A minibinder for a peptidase C51 domain-containing protein

The target was a peptidase C51 domain-containing protein from Pseudomonadota, or possibly one domain of it: MFLRPGFLPVLACAAALTIASPQSEAQEPLLQCVPYARQVSGIQIYGDAHSWWQQADGRYAKGQRPAPGAVMAFKPHRAMQLGHVAAVSKVIDSRRVLLDHANWSPINGRKGQIERDVLAEDVSAANDWSEVRVWYTPIGGLGTTRYPVHGFIYPQGRAPRQLQTPPVQIASNAEATRELSRDERKAQRKAERLAEKEARKKLKQIEKQRRDYARYLKQQDKARRETVRMSPPPLPAPQADPIGDLIDRIGG

Its binding site combined loops that offered backbone hydrogen bonds and aromatic side chains with an aliphatic helical surface near the C-terminus. The starting binder was a three-helix protein of 63 residues: SPAEDTINLLKSYLDVGDPEIAENAQEAIDDVKDILQHVEDEEMIKALFIQVLRRFRNFLLSR

Predicted starting complex, target first:
Amino acid sequence: MFLRPGFLPVLACAAALTIASPQSEAQEPLLQCVPYARQVSGIQIYGDAHSWWQQADGRYAKGQRPAPGAVMAFKPHRAMQLGHVAAVSKVIDSRRVLLDHANWSPINGRKGQIERDVLAEDVSAANDWSEVRVWYTPIGGLGTTRYPVHGFIYPQGRAPRQLQTPPVQIASNAEATRELSRDERKAQRKAERLAEKEARKKLKQIEKQRRDYARYLKQQDKARRETVRMSPPPLPAPQADPIGDLIDRIGG
Amino acid sequence: SPAEDTINLLKSYLDVGDPEIAENAQEAIDDVKDILQHVEDEEMIKALFIQVLRRFRNFLLSR
Repeated sequence: MFLRPGFLPVLACAAALTIASPQSEAQEPLLQCVPYARQVSGIQIYGDAHSWWQQADGRYAKGQRPAPGAVMAFKPHRAMQLGHVAAVSKVIDSRRVLLDHANWSPINGRKGQIERDVLAEDVSAANDWSEVRVWYTPIGGLGTTRYPVHGFIYPQGRAPRQLQTPPVQIASNAEATRELSRDERKAQRKAERLAEKEARKKLKQIEKQRRDYARYLKQQDKARRETVRMSPPPLPAPQADPIGDLIDRIGG
Repeated sequence: SPAEDTINLLKSYLDVGDPEIAENAQEAIDDVKDILQHVEDEEMIKALFIQVLRRFRNFLLSR
């Protein structure tokens, strides 16, 4: 008796894929950074984001270098008094990563949104990830605020190589690891190269979006100046327009 | 300051007796505060404040 005759209907898989539209993401519940960081990293720390760095002591490895799956732990800064946590999805190079996090940028005027694979850049002089700039969707690029960072909290087994201790038992496990097939290690290196190539392509798209948004802002500012110069018709009667008055004062 | 002026102006719409106006005014206030958190460039801040104020004014005019 064969348990697999039901696997032959091929027609169901194609229709299911087309129904899973990304448009449903706009309807997701609003999230805080902590529950989302816990969900995507698997790091089981609770409480306000600013407390994560201290709570990781004795529970998770910590360091100053990003790694995929690690959590970037922000210090409190200005109005962000509870700090922030963001998961590293990809490492691009020595100064750039992509983040998966929630409750950073407003999207359609609403906070609590999830942002995936958004750029963050180390802007510290020493390249020690102590100060970062983070993607801010309202400007279509990196925000200009320099955020102080504690460092990175690693899920178990995810610490960078320089943080791992080489005990004697690791030498035995290293032999077992070396006995993994050459084909498996070759495939892993190939997969890593492909992932780096894709991350570079996504960064290039993000930089293009940044330039396009900067051009949009310039065009909008040019259109504003042309509208003022062409002067819309005066209002027929003097009408209080305190919003328009403030716009004029801000714009000069 | 432009930030104080913008926030104070928007706050004056919170208690005009229209829940939709109050909601949109509060969203605009939140946008202004969020801009100040993430952006330190004065020229960019001004441009973003103008965008927030224009969106809110357009909402009022569309009523």

Nothing was measured in the laboratory, and all structures and effects on binding are a model's predictions. Each variant was made from, and compared with, the best design up to that point, called the template.

Q37E+M44Q was predicted to bind far worse than the starting design. Q37, in the binder's second helix, had hydrogen-bonded to target Y147 and the backbone of target H77, A79 and M80, while M44, in its third helix, lay against target I139. Glutamate lacks the amide's hydrogen-bond donor and glutamine is more polar than methionine, so either swap could have hurt. The variant could not be placed reliably on the target.

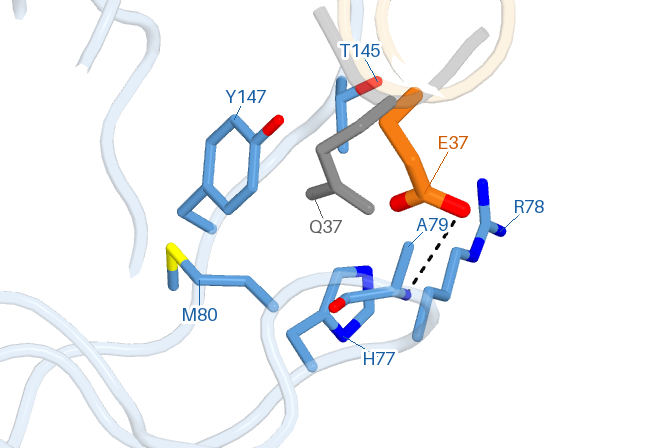
The Q37E swap, with the old side chain gray, the new one orange, and target residues including H77, A79, M80 and Y147 blue. These views use one predicted model apiece and draw its polar contacts as dashes; the text goes by what most predictions agree on, which may be fewer bonds.

With D34S+Q37E, predicted affinity fell sharply, again without a dependable pose. Binder D34, in the second helix, had formed a salt bridge with target K111 and a hydrogen bond with target Y136. Serine gave up that charge, although suspicion also fell on Q37E, which both variants shared.

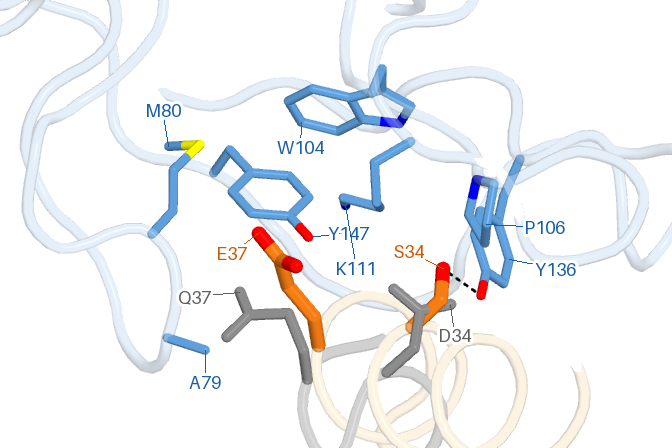
D34S and Q37E among target residues including M80, P106, K111, Y136 and Y147.

I50L left predicted binding essentially unchanged and was not kept. Either side chain at this third-helix position rested on target I247 and I250, suggesting that this patch accepted aliphatic groups with different branching.

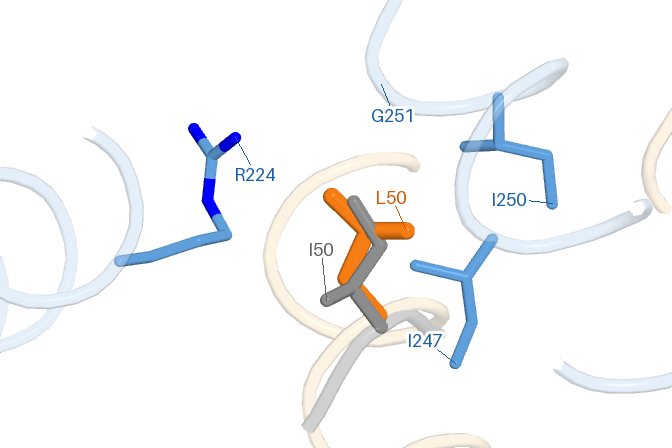
I50L beside target R224, I247, I250 and G251.

E27N was predicted to strengthen binding. Neither residue at this second-helix position touched the target consistently, so direct contacts did not explain the gain, though removing a negative charge may have mattered. The variant became the template.

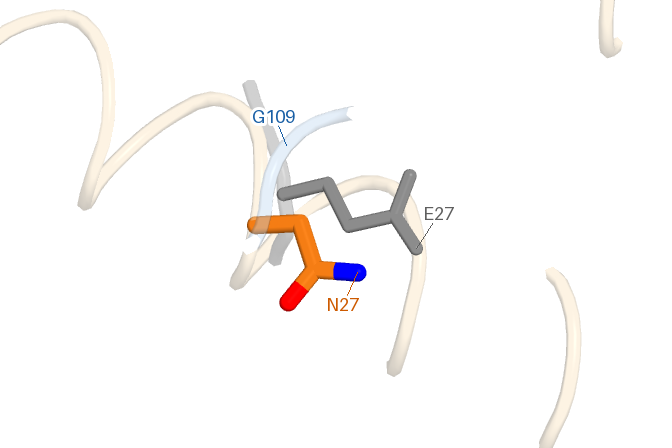
E27N shown with target G109.

Predicted affinity rose with P2M+D34S, and both swaps were carried forward. In the binder's first helix, methionine settled against target I250, which proline had only grazed. Binder S34 lost the salt bridge to target K111 but still touched target P106 and hydrogen-bonded to target Y136, so the charge appeared dispensable. Binder T6 also gained contact with target L246, and binder N27 and D31 with target G109. Neither swap could be credited alone.

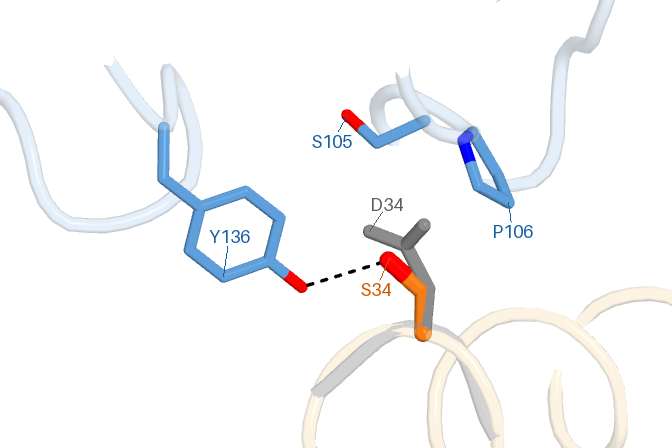
D34S near target S105, P106 and Y136, with the old binder overlaid on the new pose.

H38N greatly reduced predicted binding. At the end of the binder's second helix, histidine had nestled against target W104 and Y136 and hydrogen-bonded to the W104 backbone. Asparagine preserved the Y136 contact and a hydrogen bond to target Y147, but lost W104 and the backbone bonds to target T145. The ring probably supplied reach and a flat surface that the smaller amide could not match.

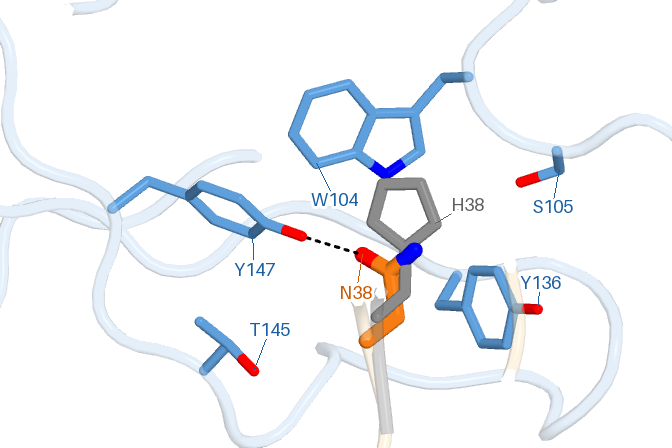
H38N amid target W104, S105, Y136, T145 and Y147.

R55L was predicted to bind much worse. This third-helix arginine had only brushed target N108, and leucine found no stable partner. So slight a contact did not account for the loss; an effect on the binder's charge or surface polarity was possible.

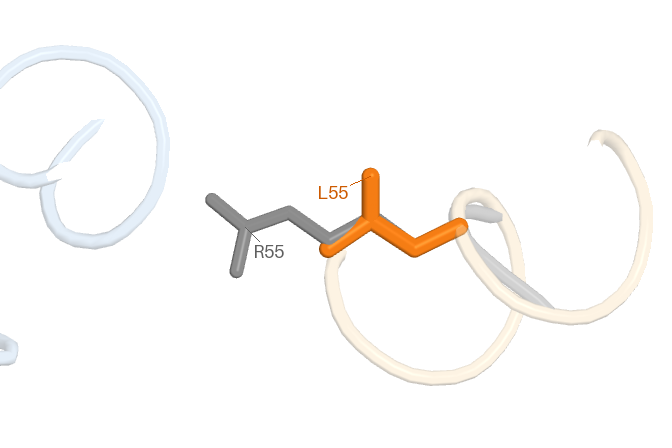
R55L with the old binder overlaid on the new pose and no target residue near enough to draw.

For Q37I+E40Q, predicted affinity decreased steeply. Binder I37 touched target A79, but its hydrocarbon side chain could not replace the hydrogen bonds to the backbone of target H77, A79 and M80. In the binder's adjoining loop, Q40 stayed against target R78 and T145 but lost the salt bridge to R78. Either polar loss could have contributed.

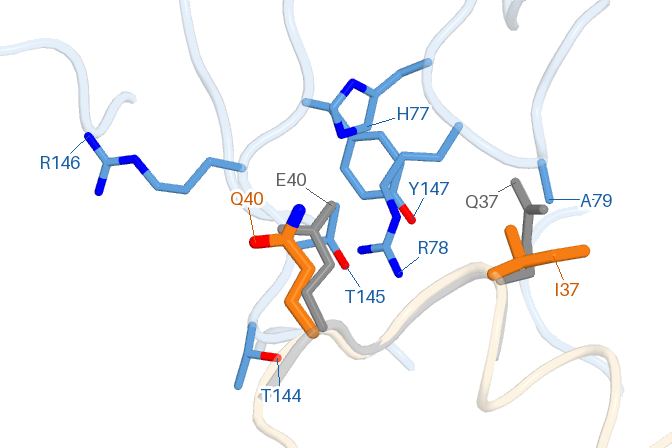
Q37I and E40Q near target H77, R78, A79, T145 and Y147, with the old binder overlaid on the new pose.

Q37E+D41E was predicted to weaken binding severely. Binder E37 retained the hydrogen bond to the backbone of target M80 but lost those to H77 and A79, as might be expected of a side chain that can accept but not donate. Binder loop residue 41 merely skimmed target T144 in either form, leaving Q37E the likelier cause.

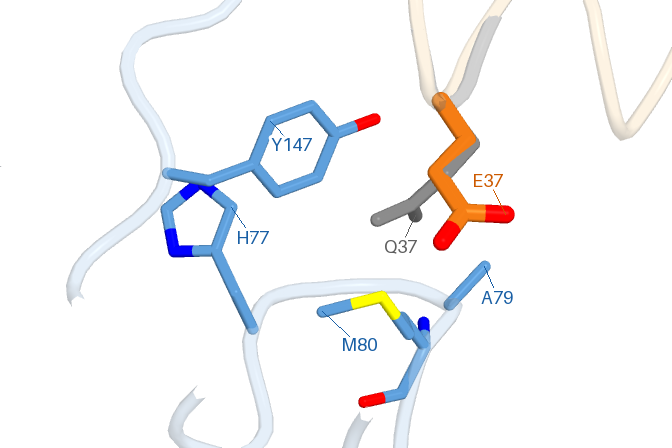
Q37E beside target H77, A79, M80 and Y147, with the old binder overlaid on the new pose.

Predicted binding was much reduced by M44F+R55S. The binder's new phenylalanine lay against target L217, whereas methionine had met target I139. Serine had no lasting contact, and binder D31 lost its hydrogen bond to target G109. Because replacing R55 alone had already been costly, the bulky ring was not necessarily to blame.

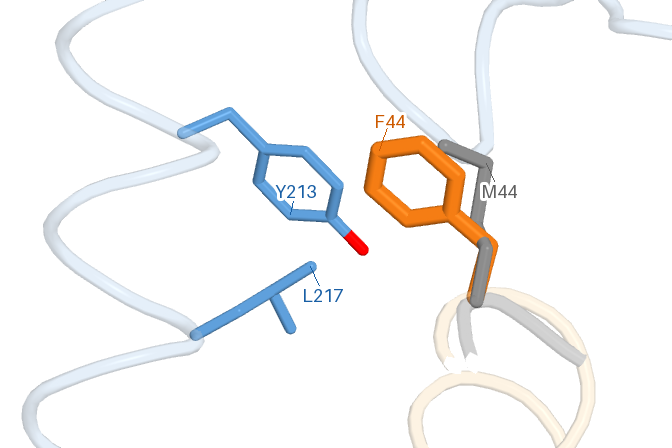
M44F near target Y213 and L217, with the old binder overlaid on the new pose.

Q37D+V39A was predicted to bind far worse, and no trustworthy pose emerged. Aspartate is shorter than glutamine and lacks its donor, while alanine trimmed a binder loop residue that had leaned on target Y136. Both swaps plausibly loosened the same stretch of interface.

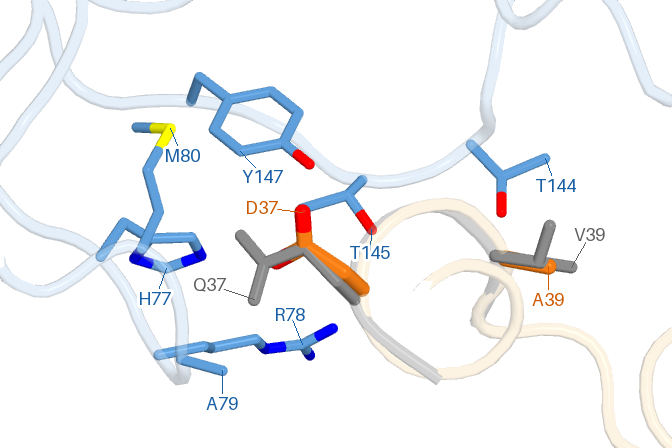
Q37D and V39A near target H77, A79, M80, T145 and Y147, with the variant overlaid on the template's pose.

With S34L+F56W, predicted affinity fell heavily. Leucine removed the binder's hydroxyl beside target Y136, and tryptophan enlarged a third-helix residue that had rested on target I243. Crowding was conceivable at either site, but the modelled complex was too uncertain to tell.

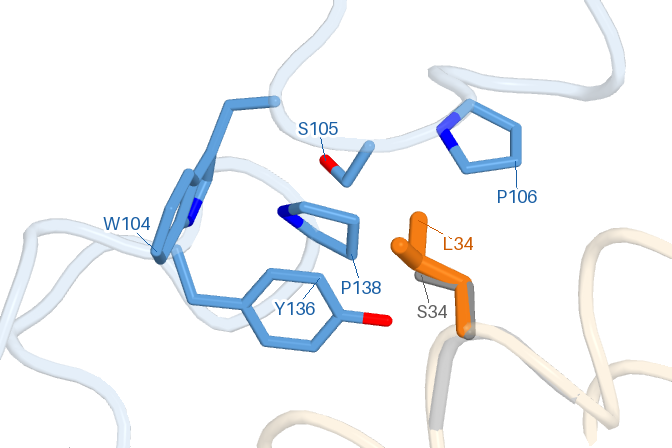
S34L among target W104, P106, Y136 and P138, with the variant overlaid on the template's pose.

K46E+R55W was predicted to weaken binding greatly. Binder residue 46 still touched target I250, tryptophan made only glancing contact with target R224, and the binder shifted. Both swaps took positive charge from the third helix, which may have mattered more than local fit.

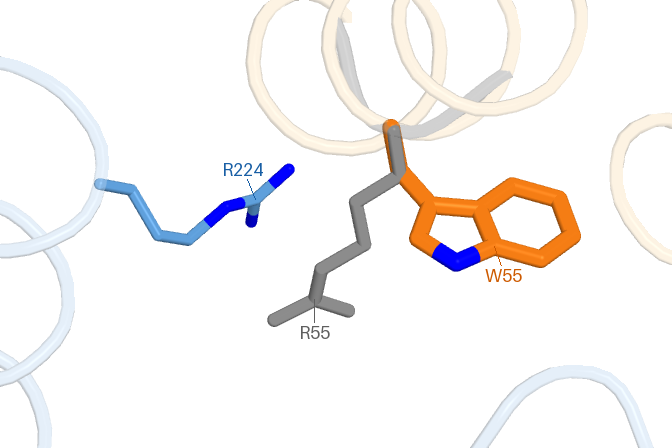
R55W beside target R224, with the old binder overlaid on the new pose.

Predicted affinity decreased with D31W+R63L. In the binder's second helix, tryptophan lay against target P106 and G109 but gave up aspartate's hydrogen bond to the G109 backbone, and binder T6 and N27 lost contacts. The binder's terminal residue 63 had no steady partner either way. The added packing apparently did not offset the losses.

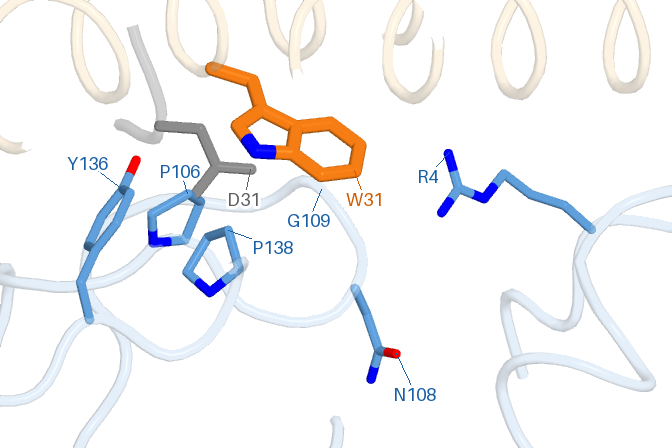
D31W with target residues including P106, N108, G109 and Y136.

D31E+L61Y improved predicted binding and became the template. Near the end of the binder's third helix, tyrosine touched and hydrogen-bonded to target D241, where leucine had made no stable contact. Binder E31 exchanged the bond to target G109 for packing against target P106. The pose also shifted, bringing binder L48 onto target P138 and easing binder M44 away from target I139. The new hydroxyl was a plausible contributor, but was not tested alone.

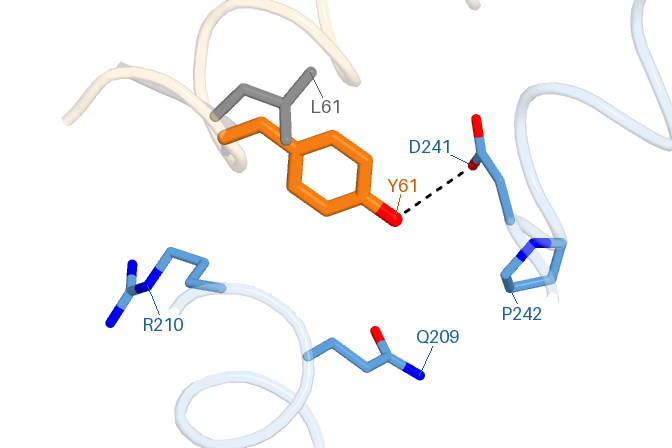
L61Y near target Q209, R210, D241 and P242, with the old binder overlaid on the new pose.

T6V made no appreciable difference to predicted binding, and the template stayed. In the binder's first helix, valine sat against target L246, which threonine had only skirted, but the more hydrophobic contact brought no evident advantage.

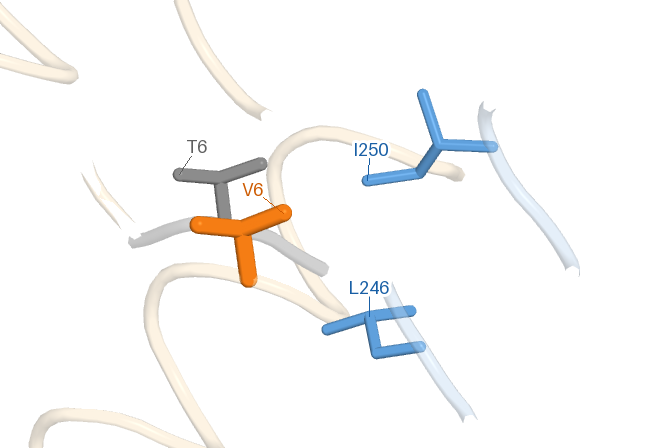
T6V beside target L246 and I250.

K33T+M44L was predicted to bind much worse. Residue 33, in the binder's second helix, had no consistent target contact before or after. Leucine restored packing on target I139, yet binder H38 lost a backbone hydrogen bond to target T145, and binder E40 lost its packing there. A disturbance at the end of the second helix may have outweighed the gain, though it could not be assigned to one swap.

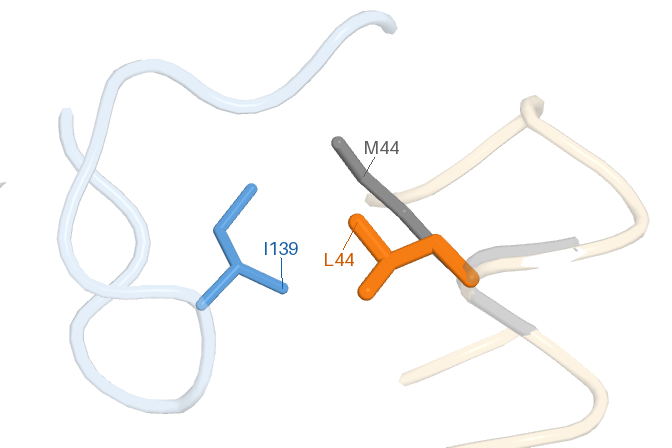
M44L beside target I139, with the old binder overlaid on the new pose.

The best design overall carried P2M+E27N+D31E+D34S+L61Y. It was predicted to bind far better than the starting design, with a confidently modelled interface. Its sequence was: SMAEDTINLLKSYLDVGDPEIAENAQNAIDEVKSILQHVEDEEMIKALFIQVLRRFRNFLYSR

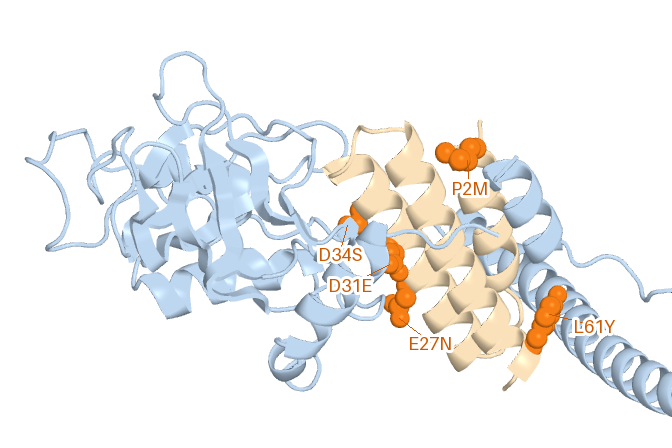
The whole final complex, with the target pale blue, the binder pale orange and side chains that differ from the start as orange spheres.

The predictions favored a precise polar anchor at the end of the binder's second helix. Position 37 suited a glutamine amide, able to donate and accept hydrogen bonds along the backbone of target H77, A79 and M80, and position 38 suited a histidine ring against target W104 and Y136. Nearby, the best design kept binder V39 on target Y136, acidic E40 opposite target R78, and a small hydrogen-bonding residue at 34, although these were varied only in pairs.

They also favored hydrophobic cover for target I243, L246, I247 and I250, supplied by binder M2, L9, F49, I50, L53 and F56, with leucine equally acceptable at 50. At the edge of that patch, binder R57 and Y61 offered target D241 a positive charge and a hydroxyl. Several of these positions were never varied, so their roles rest on modelled contacts alone. At binder position 27, asparagine was preferred to glutamate.

The predictions argued against acidic or aliphatic residues at binder position 37, asparagine at 38, and replacing R55 despite its sparse contacts. Swaps at 44 and added bulk at 34 and 56 were also suspect, but only on the evidence of paired changes.